# Designing a Minibinder Against a Malectin Domain-Containing Protein

The target is a malectin domain-containing protein from the bacterium Aurantimonas coralicida, and the binder is a minibinder of 94 residues. All structures and outcomes described here were computed; none was measured in a laboratory.

Target sequence: MSDCPKPVKIPFEWTEGNTLPDVGFVLPGGQAVSAFTITLRLDRPDDTVVVKTAIDLGGSLGKFVWAAADLIAGENQRAQMTLDDGSGGIQTLETMLIDVRGKV

Starting design: NKLPKRVRLRMIFNPDKGNPNKSYIIQASIELPLSKKGARKAAKKAKKKMLDFAKREYKDELSKKQIKEVEKELEKNLDNFAKLIEIFVDDYLQ

Predicted complex (target, then binder):
Amino acid sequence: MSDCPKPVKIPFEWTEGNTLPDVGFVLPGGQAVSAFTITLRLDRPDDTVVVKTAIDLGGSLGKFVWAAADLIAGENQRAQMTLDDGSGGIQTLETMLIDVRGKV
Amino acid sequence: NKLPKRVRLRMIFNPDKGNPNKSYIIQASIELPLSKKGARKAAKKAKKKMLDFAKREYKDELSKKQIKEVEKELEKNLDNFAKLIEIFVDDYLQ
Repeated sequence: MSDCPKPVKIPFEWTEGNTLPDVGFVLPGGQAVSAFTITLRLDRPDDTVVVKTAIDLGGSLGKFVWAAADLIAGENQRAQMTLDDGSGGIQTLETMLIDVRGKV
Repeated sequence: NKLPKRVRLRMIFNPDKGNPNKSYIIQASIELPLSKKGARKAAKKAKKKMLDFAKREYKDELSKKQIKEVEKELEKNLDNFAKLIEIFVDDYLQ
């Protein structure tokens, strides 16, 4: 039995320096985004880390929005979402491997 | 001028309620409809794409029973996907 899921390769739509597309999400079980601090950590190819905080869209809905400097070119960048309830409950979701295309 | 607008939609799927660390991200990229009136149709398209994503990416990790649970969860969240799409339409295509 595996205690840790394998990273999921996510086919790409992001390009270096772009701010679109946004990443919208729905929390399970009717949980409110407002009950958590929700972050997306991205480990970039230059060994830097970007942390994005989710924007609460009401109810179970949230999104992440990229700034132009967040996305730099590279394949297999590790990304993780974390849900922190502020009371010691921290859940880190499955690691994603994302590709960011270079600008031509 | 208007850019083609795409968004990525995600649903978090927890197959084992007793172990929240076993969470799977199920997602699809869709083009935003031209108005909020198209949000329900776009949400149904997103559901189909998300189910296909789960079947493809998690076939070695989720059982057929669990894939049926993903489909049920996607159906329960159609209203949420439609609301999310409406919000994006307001933000990008106003």

In the starting model, the binder's first strand lay along the target segment from D22 to V26. Binder residues R8 and R10 shared backbone hydrogen bonds with target residues D22, G24 and V26. R6 and R8 also formed salt bridges with the target's E13, while I12 packed against P28 and L93. On the second strand, I25 packed against L93 and M96. The binder's second helix covered another patch: L84 sat on F25 and L61, I87 on L57, and F88 on D22, G24 and K63. Near the end of that helix, D91 formed a salt bridge with K63, and Y92 a hydrogen bond with D22. In the loop before the helix, the binder's E61 sat close to the target's E94, two negative charges side by side.

Each mutant below was built from the parent, meaning the best design so far, and replaced it only if its predicted affinity was higher.

1. The first mutant carried two mutations, I12Y on strand 1 and L84I on helix 2. Its predicted affinity was lower, so the parent stayed. In the parent, I12 packed on the target's P28 and L93, and L84 on F25 and L61. Neither new side chain could be placed with confidence. Both mutations changed the shape of a greasy contact, which may have spoiled the fit, but the pair cannot be separated.

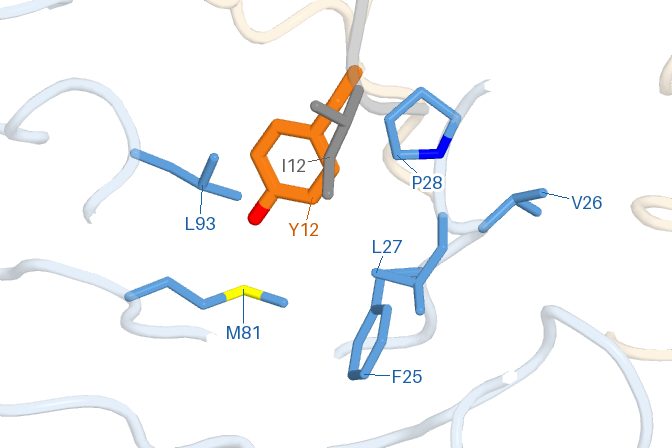
Close-up of I12Y, with the old side chain in gray, the new one in orange, and target residues F25, V26, L27, P28, M81 and L93 in blue. Here and below, any dashes link polar atoms that lie close in one sampled model; the description keeps to bonds found in a majority of the models.

2. The next mutant had a single mutation, R8Q, on strand 1. It was predicted to bind more tightly and became the new parent. R8 had made a salt bridge with the target's E13, a hydrogen bond to the backbone of P11, and packing on W14. Q8 kept the W14 packing and met E13 through a hydrogen bond instead. One inference is that a polar, uncharged side chain suits this spot because it avoids the cost of burying a full charge.

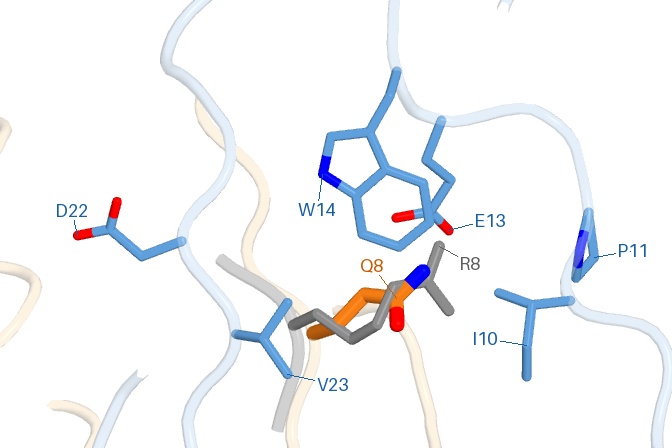
Close-up of R8Q with target residues I10, P11, E13, W14, D22 and V23.

3. Position 8 changed again in this mutant, by Q8Y. Predicted affinity was about the same, and the parent was kept. Y8 lost the hydrogen bond to E13 but spread over more of the target, packing on I10, E13, W14, P21 and V23. The added aromatic packing probably offset the lost hydrogen bond.

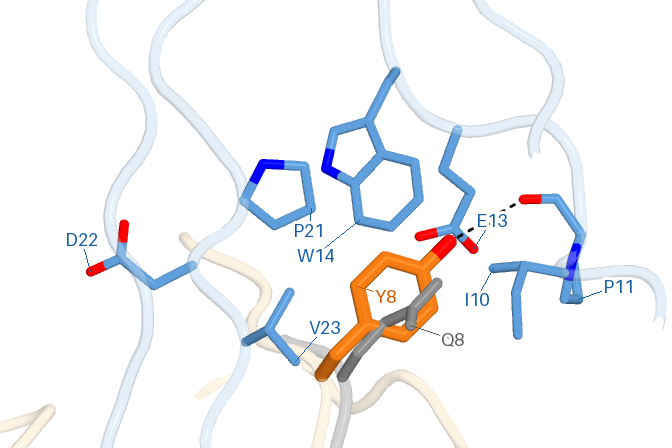
Close-up of Q8Y with target residues I10, P11, E13, W14, P21, D22 and V23.

4. E57K, on helix 1, was the only mutation here. It left predicted affinity essentially unchanged, so the parent stayed. E57 had only grazed the target's K6 and V8, and K57 made no more than light contact with K9. A residue so loosely engaged likely has little influence, whatever its charge.

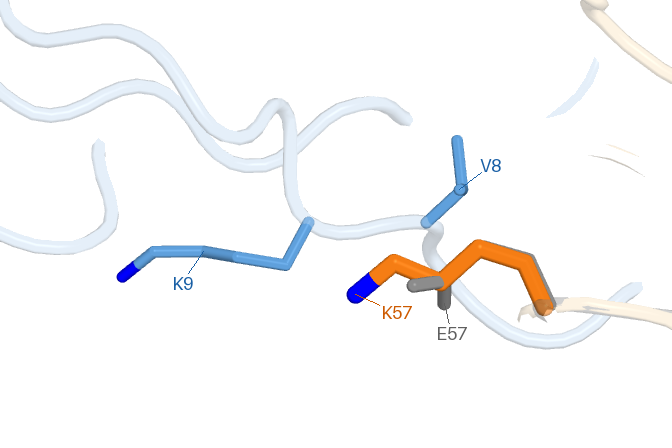
Close-up of E57K with target residues V8 and K9.

5. This mutant combined V7E on strand 1 with L84F on helix 2. It was predicted to bind more weakly, and the parent stayed. V7 had been at the edge of the contact, near the target's P21 and D22, whereas L84 had packed on G24, F25 and L61. The model gave no trustworthy position for either replacement. Glutamate near D22 would set like charges together, and phenylalanine is bulkier than leucine; either could have done the harm.

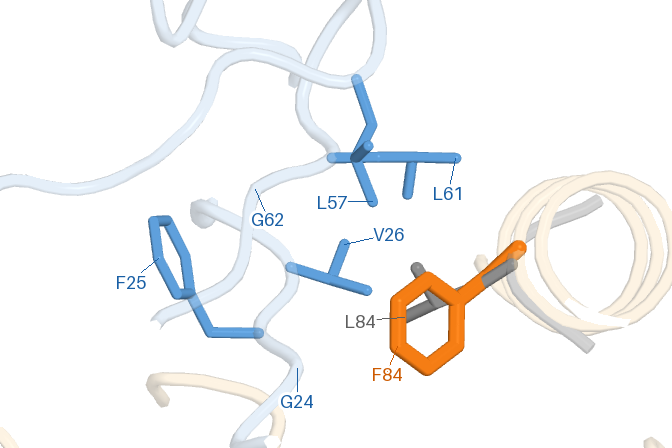
Close-up of L84F with target residues G24, F25, V26, L57, L61 and G62.

6. V7I on strand 1 and I25Q on strand 2 were made together. The mutant came out level with the parent, which was kept. I7 still only brushed P21. I25 had packed on the target's L93, E94 and M96, with its backbone hydrogen-bonded to E94. Q25 packed on M81, L93 and M96, and its side chain now reached the backbone of E94. That substitute hydrogen bond may explain why a polar residue was tolerated.

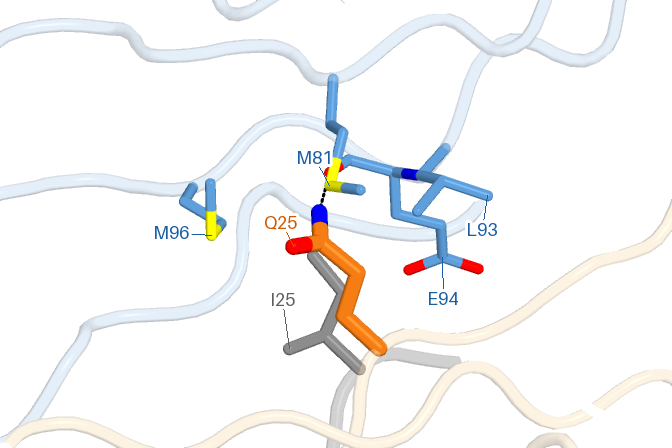
Close-up of I25Q with target residues M81, L93, E94 and M96.

7. Here the mutations were S23N, in the loop before strand 2, and L84S, on helix 2. Predicted affinity was lower, and the parent stayed. S23 had hydrogen-bonded to the target's Q91, and L84 had packed on G24, F25 and L61. Neither new residue had a reliable modelled position. Serine is small and polar, so it probably fills the greasy patch poorly, though S23N may share the blame.

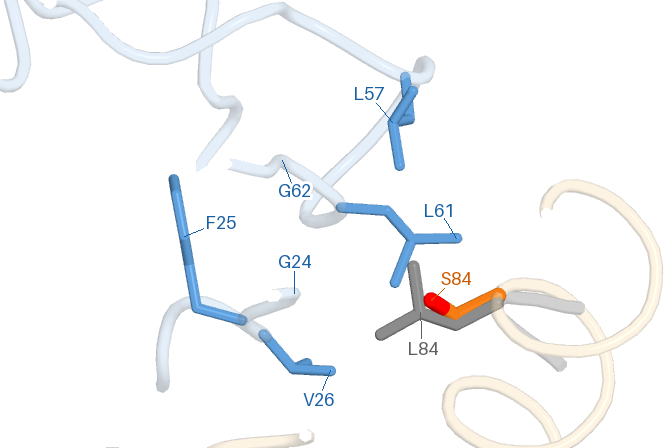
Close-up of L84S with target residues G24, F25, V26, L57, L61 and G62.

8. E61R, in the loop before helix 2, was paired with D91N, near the end of that helix. The mutant was predicted to bind more tightly and became the new parent. E61 had lightly touched the target's C4, P5 and K6; R61 formed a salt bridge with E94 and a hydrogen bond to the backbone of K6. D91 had bridged to K63 while lying near the like-charged D22, and N91 gave up both interactions. Reducing negative charge beside an acidic target surface is a plausible reason, but the two mutations were not tested apart.

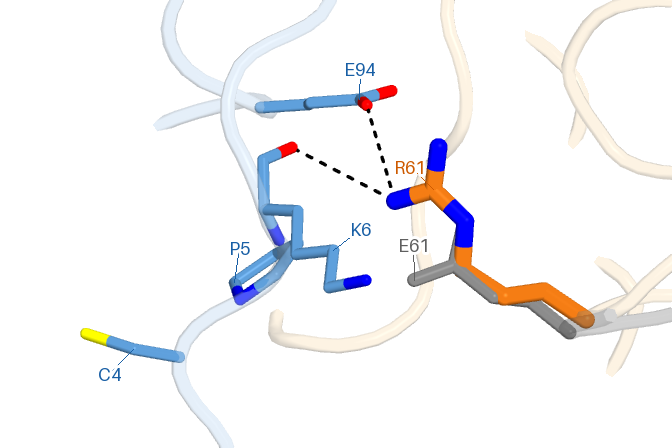
Close-up of E61R with target residues C4, P5, K6 and E94.

9. The two mutations in this mutant were G38L and Y58K, both in loops. Predicted affinity was higher, and the mutant became the parent. Position 38 made no steady target contact before or after. Y58 had only skimmed V8 and E94, while K58 formed a salt bridge with E94. That new pairing of opposite charges is the likelier source of the gain, although G38L cannot be ruled out.

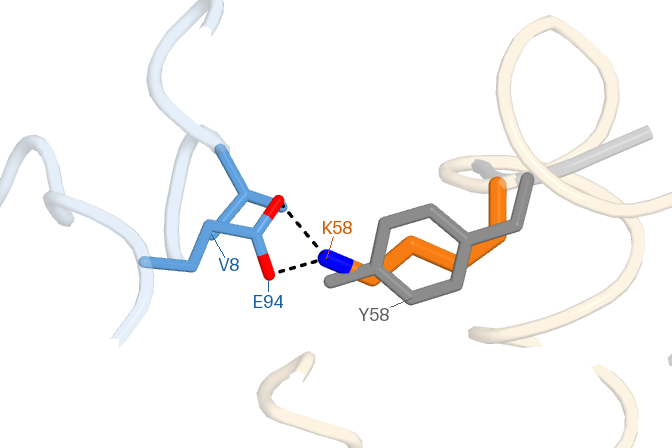
Close-up of Y58K with target residues V8 and E94.

10. Q8R on strand 1 and R61E in the loop reversed two earlier changes at once. The mutant was predicted to bind far more weakly, and the parent stayed. R8 regained its salt bridge with E13 but no longer packed on F12. E61 kept a hydrogen bond to the backbone of K6. Elsewhere, S23 lost its backbone pairing with E94, and F53 its packing on P11. Returning a negative charge to the region near E94 may have hurt, but the size of the drop cannot be assigned to either mutation.

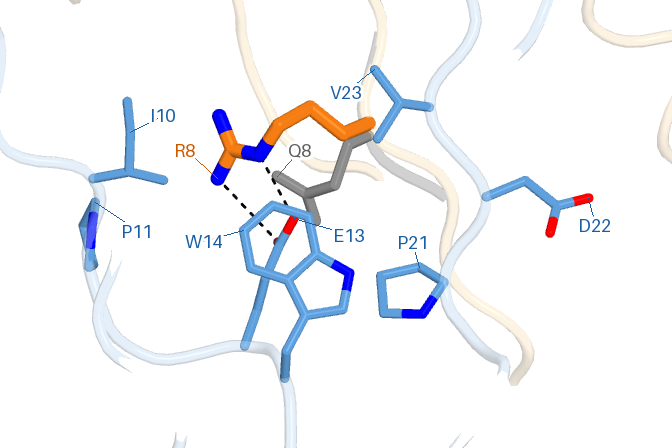
Close-up of Q8R with target residues I10, P11, E13, W14, P21, D22 and V23.

11. I12V on strand 1 came with N21D in a loop. Predicted affinity fell, so the parent was retained. V12 still packed on the target's P28 and L93 and even gained backbone hydrogen bonding with V26. Position 21 touched nothing steadily in either form. The contacts therefore do not account for the loss; valine's smaller size may leave the contact less well filled.

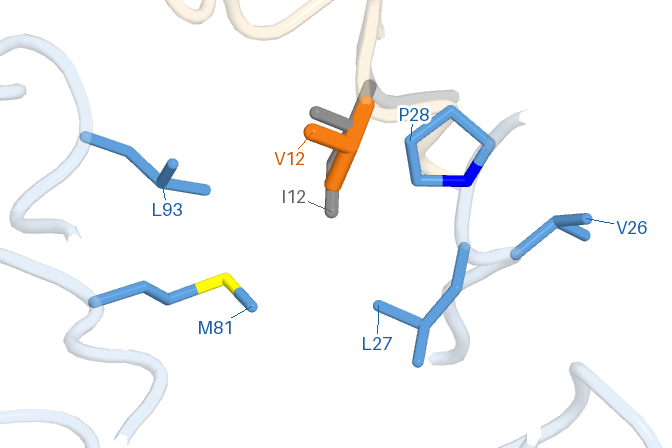
Close-up of I12V with target residues V26, L27, P28, M81 and L93.

12. This mutant joined R10L, on strand 1, to R61T, in the loop. It was predicted to bind more tightly and became the new parent. L10 kept every listed contact of R10: packing on V23, F25 and M96, and backbone pairing with G24 and V26. T61 lost the contacts R61 had made with K6. Leucine probably suits those greasy neighbors better than a charged arginine, though R61T may also have contributed.

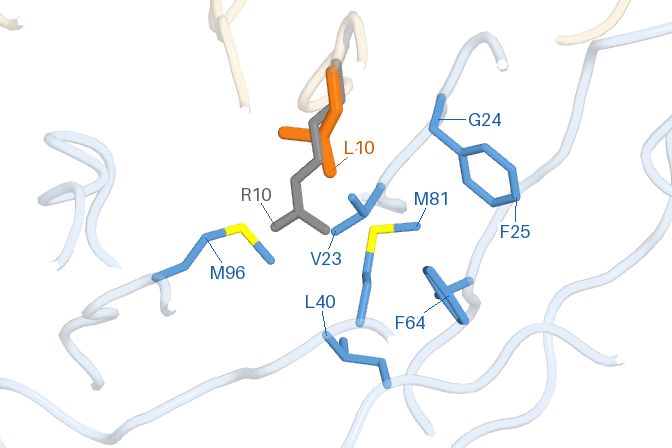
Close-up of R10L with target residues V23, G24, F25, L40, F64, M81 and M96.

13. Two aromatic residues arrived together, through R6W on strand 1 and I25Y on strand 2. Predicted affinity was far lower, and the parent stayed. R6 had lightly touched F12, P21 and D22, and W6 packed on F12. Y25 kept the packing on L93 and M96, added M81 and E94, and gained side-chain hydrogen bonds to the backbones of M81 and E94. On paper the contacts improved, so they do not explain the result. Bulk may have strained the fit, but the model does not show where.

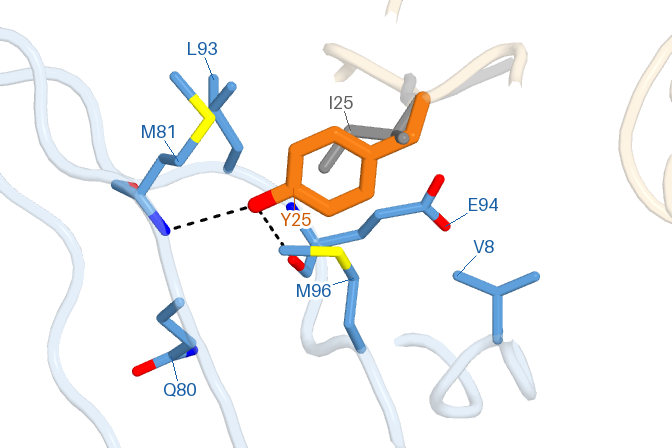
Close-up of I25Y with target residues V8, Q80, M81, L93, E94 and M96.

14. Y24H, on strand 2, was combined with L38K, in a loop. The mutant's predicted affinity was higher, and it became the parent. Y24 had packed on E94, while H24 merely grazed it. Position 38 still had no steady contact. Nearby, the side chain of S23 switched its hydrogen bond from Q91 to the backbone of E94. These modest changes do not clearly explain the gain, and neither mutation can claim it.

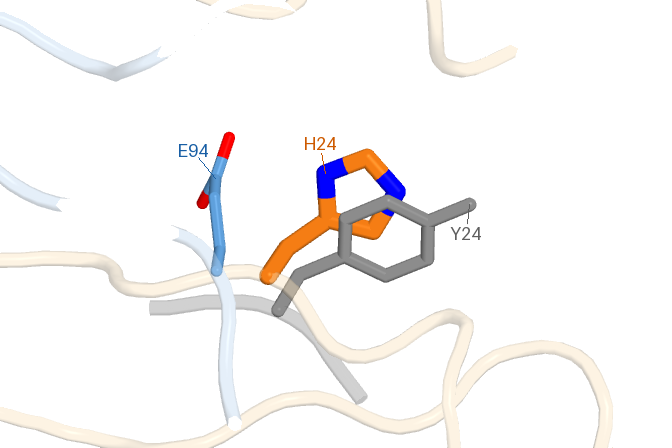
Close-up of Y24H with target residue E94.

15. P20Y, in the loop before strand 2, was the sole mutation. No real change in affinity was predicted, and the parent stayed. P20 had packed on the target's Q91, and Y20 did the same. Keeping that one contact is probably why the swap was neutral.

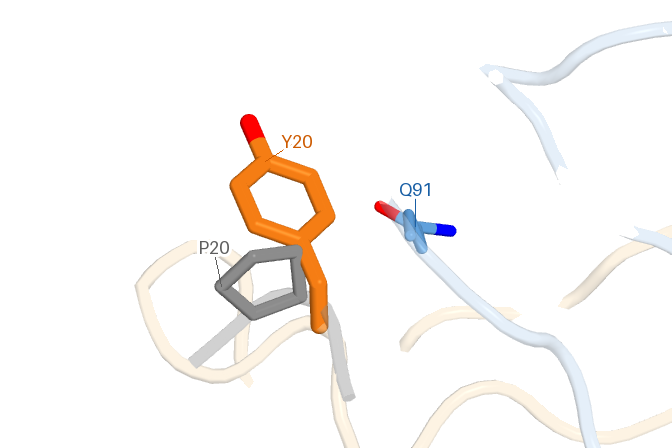
Close-up of P20Y with target residue Q91.

16. Q8L, on strand 1, was also tested alone. It was predicted to bind more weakly, so the parent stayed. L8 kept its packing on W14 and V23 and its backbone pairing with D22 and G24, but exchanged F12 for I10. The likely cost is the loss of a polar group in a place where the target offers polar and charged neighbors.

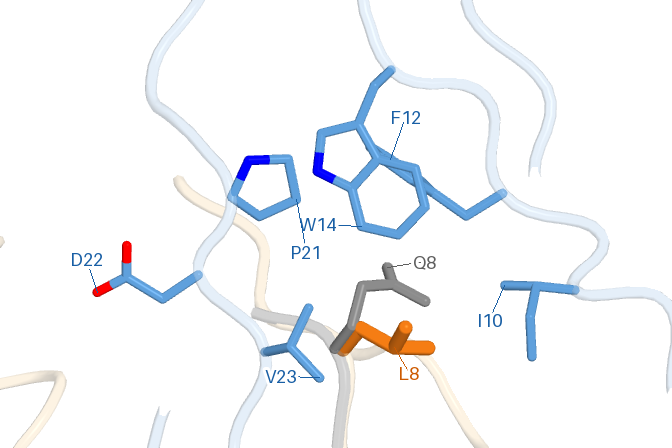
Close-up of Q8L with target residues I10, F12, W14, P21, D22 and V23.

The best design overall was therefore the mutant carrying Y24H and L38K. Compared with the starting design, it contains R8Q, R10L, Y24H, G38K, Y58K, E61T and D91N, and it is predicted to bind far more tightly.

Final design: NKLPKRVQLLMIFNPDKGNPNKSHIIQASIELPLSKKKARKAAKKAKKKMLDFAKREKKDTLSKKQIKEVEKELEKNLDNFAKLIEIFVDNYLQ

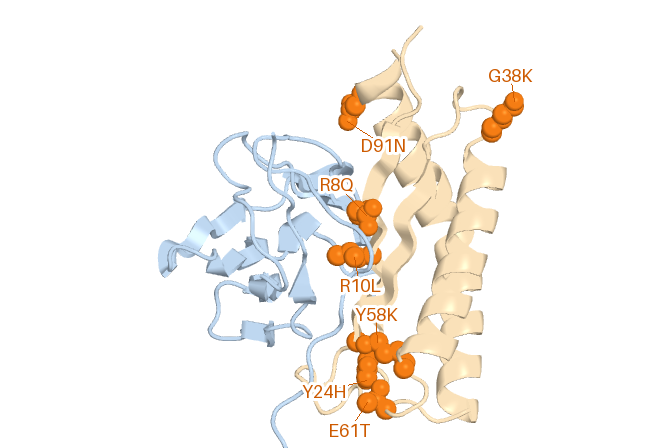
The whole final complex, with the target in pale blue, the binder in pale orange, and the side chains that differ from the start shown as orange spheres.

What does this target want from a binder? The predictions favor a first strand that pairs with the target's D22 to V26 and changes character along its length. Position 8 favors a polar, uncharged side chain: glutamine was predicted to be better than arginine or leucine in single mutations, and tyrosine matched it. Position 10 seems to favor leucine over V23, F25 and M96, though that mutation came with another. Position 12 is best left as isoleucine, since tyrosine and valine both appeared in weaker mutants, each with a partner mutation.

On the second strand, isoleucine at position 25 serves well against L93 and M96. Glutamine was tolerated there, while tyrosine appeared in a much weaker mutant alongside R6W. On helix 2, leucine at position 84 looks hard to replace: isoleucine, phenylalanine and serine all coincided with losses, though never alone. Its neighbors N80, F81, K83, I87, F88 and Y92 also carry much of the modelled interface, but they were not varied.

Charge matters around E94. Lysine at position 58 can pair with it, and the predictions lean against glutamate at position 61, where threonine sufficed. Positions 20 and 57 tolerated change. The gains that accompanied mutations at 24, 38 and 91 remain unassigned. The main things to avoid are extra negative charge near D22 and E94, a buried arginine where glutamine will do, and altered shapes at positions 12 and 84. More contacts alone are not a reliable guide: the mutant with Y25 gained several and was still predicted to bind far more weakly.